An aspartate sits in a loop of the target, a nuclear transport factor 2 family protein from Miniimonas, placing a negative charge amid a largely nonpolar site. A 67-residue helical minibinder is modelled against this site, mainly through its second helix.

Target sequence: MIEPSGTASLHEAESAFQVAFRTGDVVALEEILHPDVRYVGPDGITVDRAADLAARRSGVLVLDEVVELDREVQVFGPVGVSRVLLHLAGSVSGQPIDATLIYTRTWQWVEGRWIVVAAHASLGAVGSQVQAA

Starting binder: DEEKERRLRQLRERVEFAKERHRRGELTSDDIFSLLIFLYTFLVKNPDGPEEAEEILEIIEELRKDQ

Predicted complex (target, then binder):
């Protein structure tokens, strides 16, 4: 059965993705990410699934905390969009990171589940500590 | 190859920019995070080039000590 799912199931998918994302669960990430997914980071550069998974597998990116500060989901039939404001703490090759980013993920409902088909992260204007007032 | 060299050149340029801001007392944590974003992307795209990344990591470490 393939029905477009509602916002509740997209909320569940986003939450499951964040668990896998925080813990570096490469098996779960590979199941949630479409094979042809493209991720664009805050530097504007595109990374494919294999490269993203390899960075997690090798420990180049290690996350200790992923704290959601805000979330918005939209469903357009079999297409979903989630926008989340996340506080991240961890390291890049041993160098500490502590930053707030906005992630936008585009999802597709396929064979009874949501999979991520595109993602983008940017520095949040709200996430900038300078503007908290 | 050409893409690796281009990205390394971009990364080194951003390091020099951060060093200049540091000399002026204007280096911020956002500047450091920006460098780490570019370094991350370099490492993801060039898994066989960790020596270049280590040089840049040492510079980032020194910049952070002097904040």
């Amino acid at each position: 059965m393939i029905e477009p799912s509602g916002t509740a199931s997209l909320h569940e998918a986003e939450s499951a993705f964040q668990v896998a994302f925080r813990t570096g669960d490469v098996v779960a990430l590979e199941e949630i990410l479409h094979p042809d997914v493209r991720y664009v980071g805050p530097d504007g550069i595109t990374v494919d699934r294999a490269a993203d998974l390899a960075a997690r597998r090798s420990g180049v990116l290690v996350l200790d905390e992923v704290v959601e500060l805000d979330r918005e989901v939209q469903v357009f039939g079999p297409v979903g969009v989630s926008r989340v404001l996340l506080h991240l703490a961890g390291s890049v090759s041993g160098q500490p990171i502590d930053a707030t980013l906005i992630y936008t993920r585009t999802w597709q409902w396929v064979e009874g589940r949501w999979i991520v088909v595109a993602a983008h992260a940017s520095l949040g204007a709200v996430g900038s500590q300078v503007q908290a007032a | 190859d050409e893409e690796k060299e281009r990205r390394l050149r971009q990364l080194r340029e951003r390091v020099e920019f951060a060093k200049e801001r540091h000399r002026r007392g204007e280096l911020t944590s956002d500047d450091i995070f920006s460098l780490l974003i570019f370094l991350y992307t370099f490492l993801v795209k060039n898994p066989d080039g960790p020596e270049e990344a280590e040089e840049i990591l040492e510079i980032i470490e020194e910049l952070r000590k002097d904040q």

All structures and binding effects described here are computed, not measured. Each step mutates the baseline, meaning the best binder so far, and is compared with it.

Does L36Y+Y40H+R64A weaken or strengthen the binder's association with the target?

Result: It is predicted to weaken it greatly, so the starting design remains the baseline. There, binder L36 lies against target Q95 and I97, binder Y40 covers target A55, V60, L61 and V92, and R64 in helix 3 hydrogen-bonds to target Q95 and the P96 backbone. The variant cannot be placed reliably, and no single mutation can be blamed.

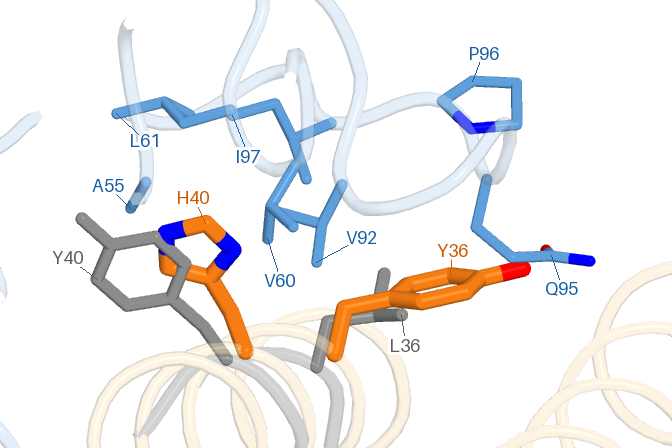
Y40H and L36Y, laid onto the earlier design's pose near target V60, L61, Q95 and I97, with old side chains gray, new ones orange and target residues blue. Here and below, any dashes link polar atoms that lie close in one sampled model; the discussion ignores those that don't recur across predictions.

I only have budget for variants expected to bind better. Does F33V qualify?

Result: It qualifies; predicted binding goes up, and F33V joins the baseline. In helix 2, the phenylalanine touches target I97, A99, L101 and L123, while valine keeps only I97 and A99. Binder T41 also settles against target D43. Perhaps removing the bulky ring lets the helix seat better.

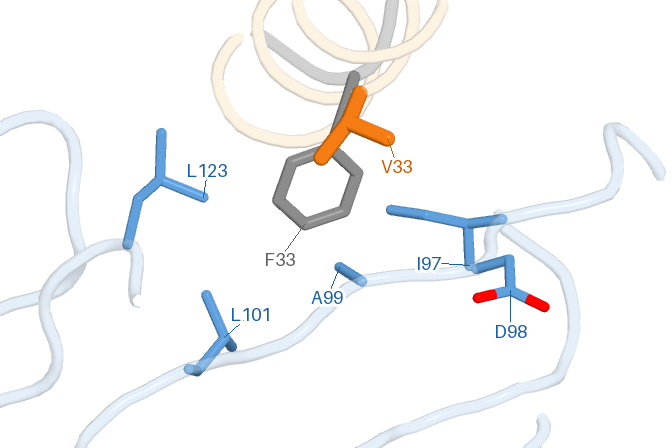
F33V beside target I97, A99, L101 and L123.

What impact does I37F+R64L have on binding strength?

Result: Predicted strength decreases sharply, and the pair is dropped. In the baseline, binder I37 fits against target P42, D43 and L123. Phenylalanine needs more room, and leucine cannot make the side-chain hydrogen bonds of binder R64. Either could matter, but the variant's pose is too uncertain to tell.

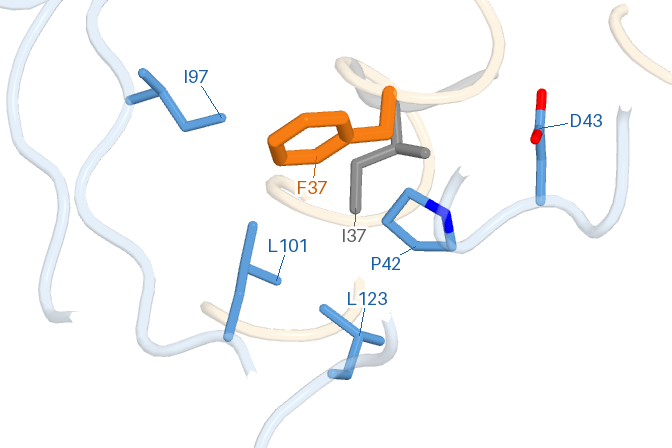
I37F near target P42, D43, I97 and L123.

Is T41S+V44A+R64L likely to hurt the interaction?

Result: Yes, it is predicted to hurt, so the baseline stands. Binder S41 preserves the hydrogen bond to target D43, but the shorter A44 gives up target V47 and retains only A51. Binder L64 touches target Q95 without arginine's hydrogen bonds. These losses may outweigh new contacts elsewhere with target V92 and I45.

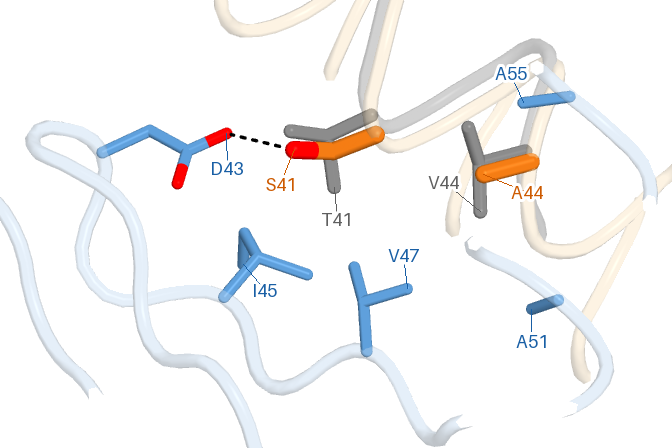
T41S and V44A with target D43, I45, V47 and A51.

How does Y40L fare against the target compared with the baseline?

Result: It fares worse in the prediction and is not kept. This helix 2 position still reaches target L61 and V92 but loses A55 and V60. Leucine suits the nonpolar surface, yet seems too small to span it as the tyrosine ring does.

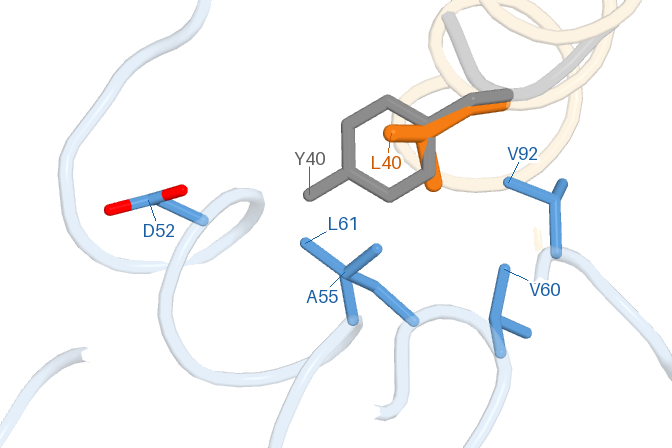
Y40L among target A55, V60, L61 and V92.

Does F38Y+T41N strengthen or weaken the association?

Result: It weakens the modelled association considerably and is discarded. Binder Y38 rests on target D43 as phenylalanine does. Binder N41 still hydrogen-bonds to D43 but loses target I45, plausibly for lack of threonine's methyl group. These modest changes do not fully explain so large a drop.

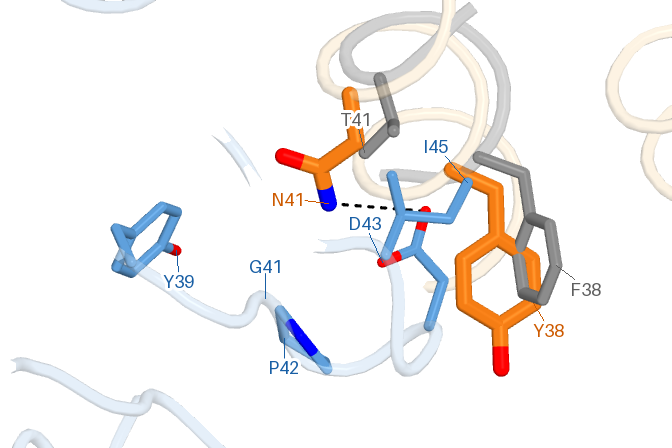
T41N and F38Y beside target P42, D43 and I45.

If only improvements are worth paying for, does I37F alone qualify?

Result: It doesn't; predicted binding falls steeply, and the baseline is unchanged. The ring keeps target P42 and reaches I97 and L101, but gives up isoleucine's contacts with D43 and L123. With its present neighbours, the larger side chain apparently fits poorly.

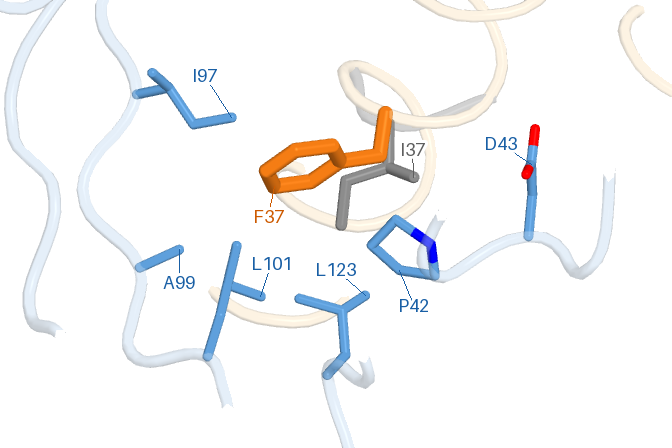
I37F among target P42, D43, I97, L101 and L123.

How does I37L+V44L+E61I affect binding strength?

Result: Computed strength decreases greatly, and none of the three is kept. Binder L37 leaves target P42 and D43 for I97, while binder L44 trades target A51 for A55. In helix 3, I61 rests on target Q95, which glutamate only grazes. As in the previous step, position 37 loses target D43, a possible shared cause.

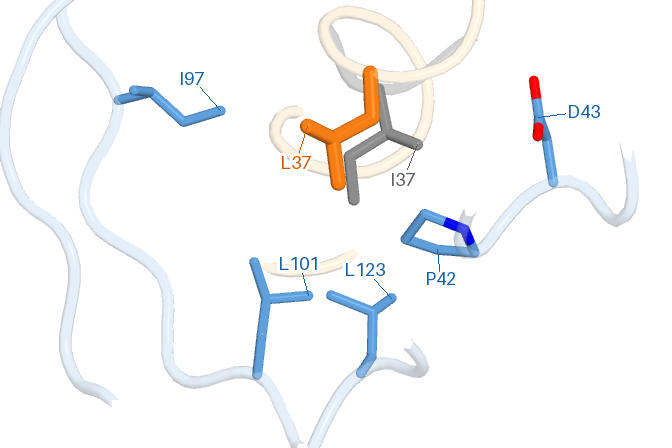
I37L with target P42, D43, I97 and L123.

Could you tell me whether R7G+K45H+R64K is likely to harm the interaction?

Result: Yes, severe harm is predicted, so the baseline holds. Glycine removes the helix 1 contact between binder R7 and target I45, and may loosen that helix. Binder H45 keeps the hydrogen bond to the target T46 backbone and adds V47. Binder K64 still bonds to target Q95 but lets go of P96.

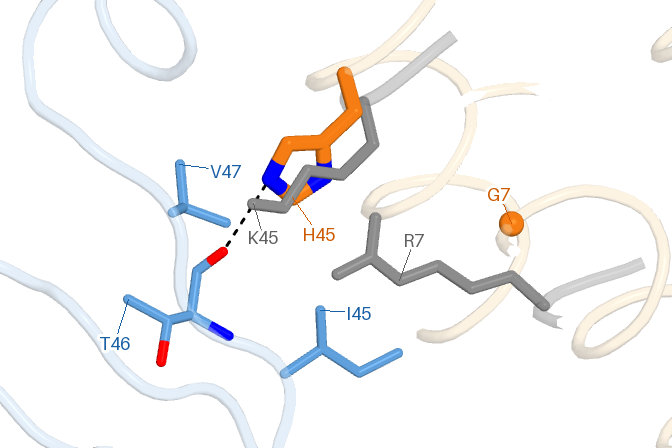
K45H and R7G near target I45, T46 and V47.

How does L36Q+Y40M compare with the baseline?

Result: It is predicted to fare far worse and is set aside. Binder Q36 gains hydrogen bonds to target Q95 and the P96 backbone, which may not repay the cost of taking a polar amide out of water. Binder M40, like leucine earlier, misses target A55 and V60.

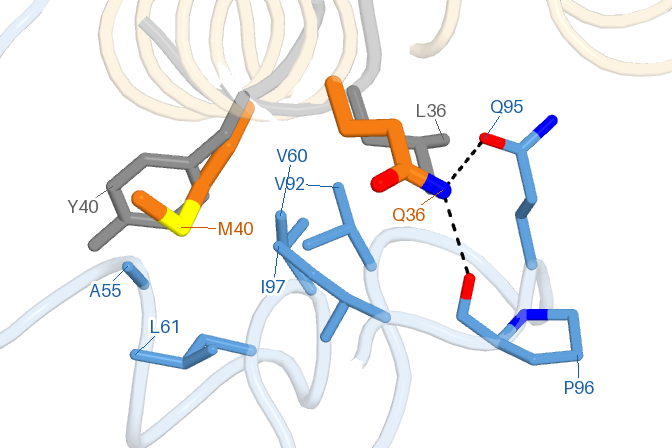
Y40M and L36Q with target A55, V60, Q95 and P96.

Is the association weaker or stronger with L57V+I60L+R64E?

Result: It is predicted to be much weaker, and the baseline stays. All three positions lie in helix 3, facing the target loop from S93 to P96. Valine shortens the reach of binder position 57, and glutamate reverses the charge at 64 and removes its hydrogen-bond donors. With no dependable pose, these explanations remain tentative.

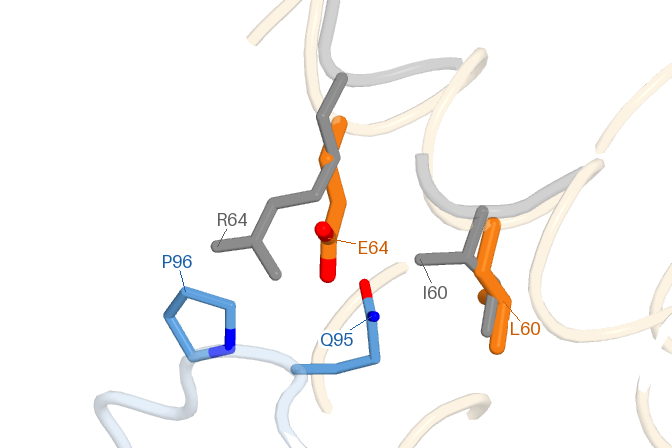
R64E and I60L beside target Q95 and P96.

My budget covers only gains in predicted binding. Does S34V+I37F+V44A qualify?

Result: It qualifies; computed binding goes up, and all three enter the baseline. Binder V34 meets target L123, whereas serine has no lasting contact. Binder F37 reaches target I97 and L101 while holding both P42 and D43, and binder A44 keeps only target A51.

Since I37F alone does badly, its companions matter. Valine may cover the L123 surface that position 37 vacates, and alanine may give the helix room to settle, but their contributions are not separated.

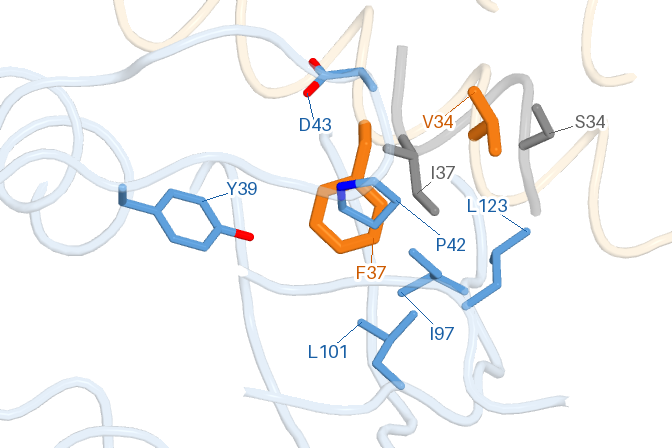
I37F and S34V among target P42, D43, I97, L101 and L123.

What does E20D do to binding strength?

Result: Predicted strength is essentially unaffected, and the baseline keeps E20. Neither side chain at this helix 1 position makes a persistent target contact, so shortening it while keeping the charge presumably changes little.

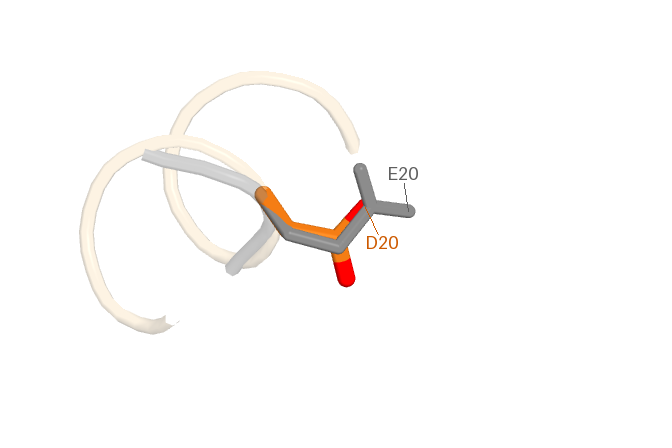
E20D, with no target residue close enough to be drawn.

Would T41S+K45L be likely to hurt the interaction?

Result: No, it is predicted to help, and both mutations are carried forward. Binder S41 keeps the hydrogen bond to target D43 and the contact with I45, but no longer touches V47. Binder L45 gives up lysine's bond to the target T46 backbone and stays against V47. Leucine may suit that nonpolar neighbour better, though neither mutation is tested alone.

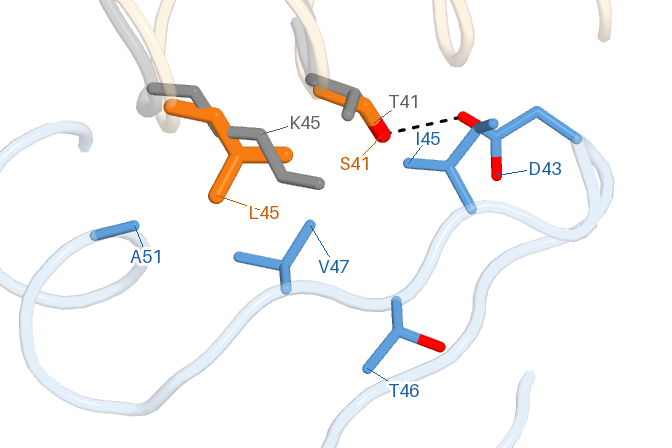
T41S and K45L beside target D43, I45, T46 and V47.

How does F38G+R64L fare next to the baseline?

Result: It fares worse in the model and is not adopted. Binder F38 lies against target D43 and I45, while glycine hardly reaches D43, although binder R14 now bonds to that residue's backbone. Binder L64 touches target Q95 and P96 but loses the hydrogen bond to the P96 backbone.

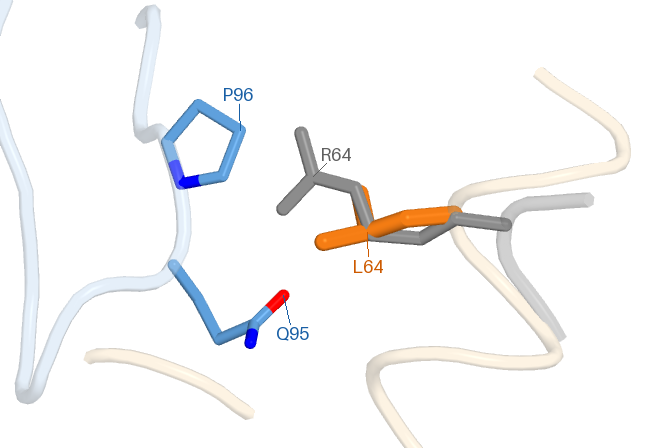
R64L next to target Q95 and P96.

Does R14K+V15A+F38G weaken or strengthen the association?

Result: It does neither appreciably in the prediction, so the baseline is retained. The binder again loses the F38 ring, but K14 in helix 1 touches target D43 and bonds to its backbone, perhaps compensating. Binder position 15 stays off the interface. This hints that R64L is the costlier mutation in the previous step.

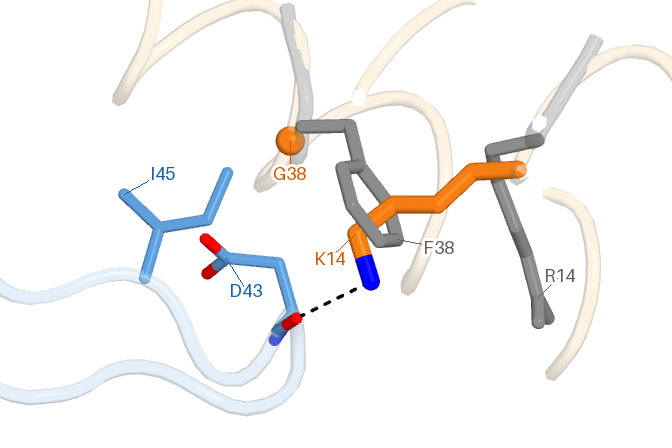
F38G and R14K near target D43 and I45.

Does V33T+L36K earn a place in a budget reserved for improvements?

Result: It doesn't; expected binding drops sharply, and both are left out. Binder T33 only brushes target A99, where valine sits snugly. Binder K36 loses target V92 and Q95 and bonds to the P96 backbone, while binder R64 loses its own bond there. Putting a hydroxyl and a charge against this mostly nonpolar patch is probably costly.

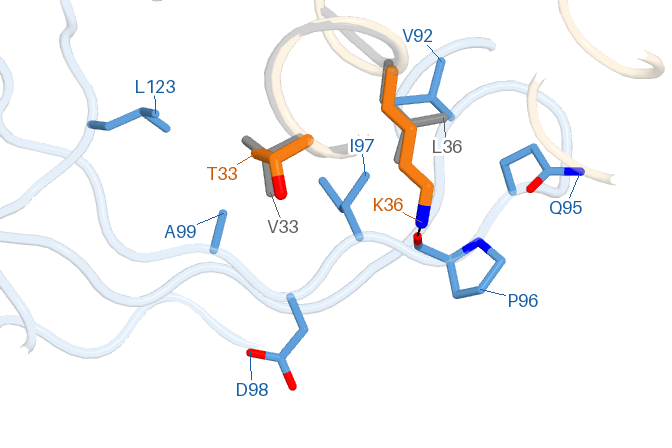
L36K and V33T with target V92, P96, I97 and A99.

What is the impact of D30I+I60H on binding strength?

Result: Modelled strength decreases greatly, so neither is kept. Binder D30 in helix 2 hydrogen-bonds to target S128 and touches L123 and Q129, whereas isoleucine retains only L123. In helix 3, H60 nearly loses the contact isoleucine makes with target Q95. Either loss could contribute.

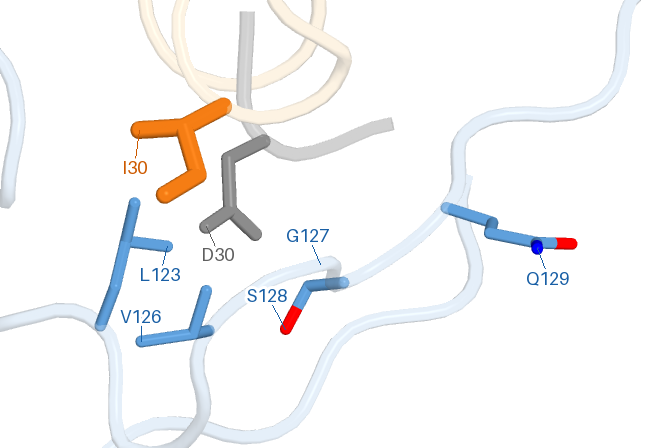
D30I beside target L123, S128 and Q129.

The best design overall carries F33V+S34V+I37F+T41S+V44A+K45L. It is predicted to bind far better than the start, with a confidently modelled interface.

Final binder: DEEKERRLRQLRERVEFAKERHRRGELTSDDIVVLLFFLYSFLALNPDGPEEAEEILEIIEELRKDQ

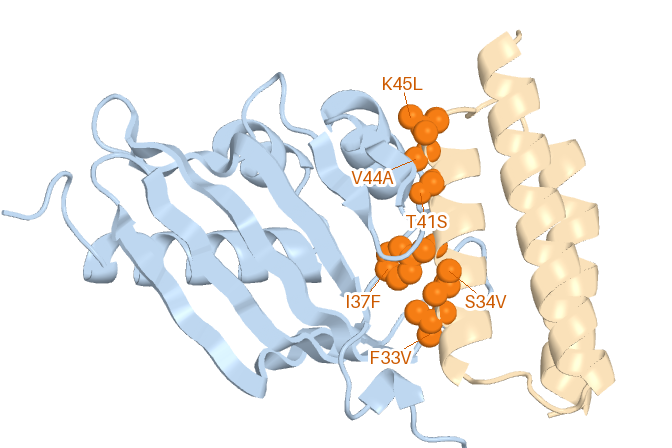
The whole final complex, with the target pale blue, the binder pale orange and side chains that differ from the start as orange spheres.

What does this target want from a binder?

The predictions favor a mostly nonpolar face on helix 2, with side-chain sizes matched to one another. Valine is preferred to phenylalanine at binder position 33, and F37 spans target P42, D43, I97 and L101, but is favored only in the company of V34 and A44. Binder L36 covers target V92 and I97, the Y40 ring covers target A55, V60 and L61, and binder L45 meets target V47.

Hydrogen bonds complete the modelled fit: binder S41 to target D43, binder Y40 to target D52, binder D30 to target S128, and binder R64 to the target P96 backbone. Helix 3 also lays L57 and I60 against target S93 and Q95.

The predictions argue against polar or charged residues at binder position 36, smaller side chains at 40, and enlarging 37 on its own. Every variant replacing R64 also does worse, although that evidence, like the evidence for position 36, comes only from combined mutations.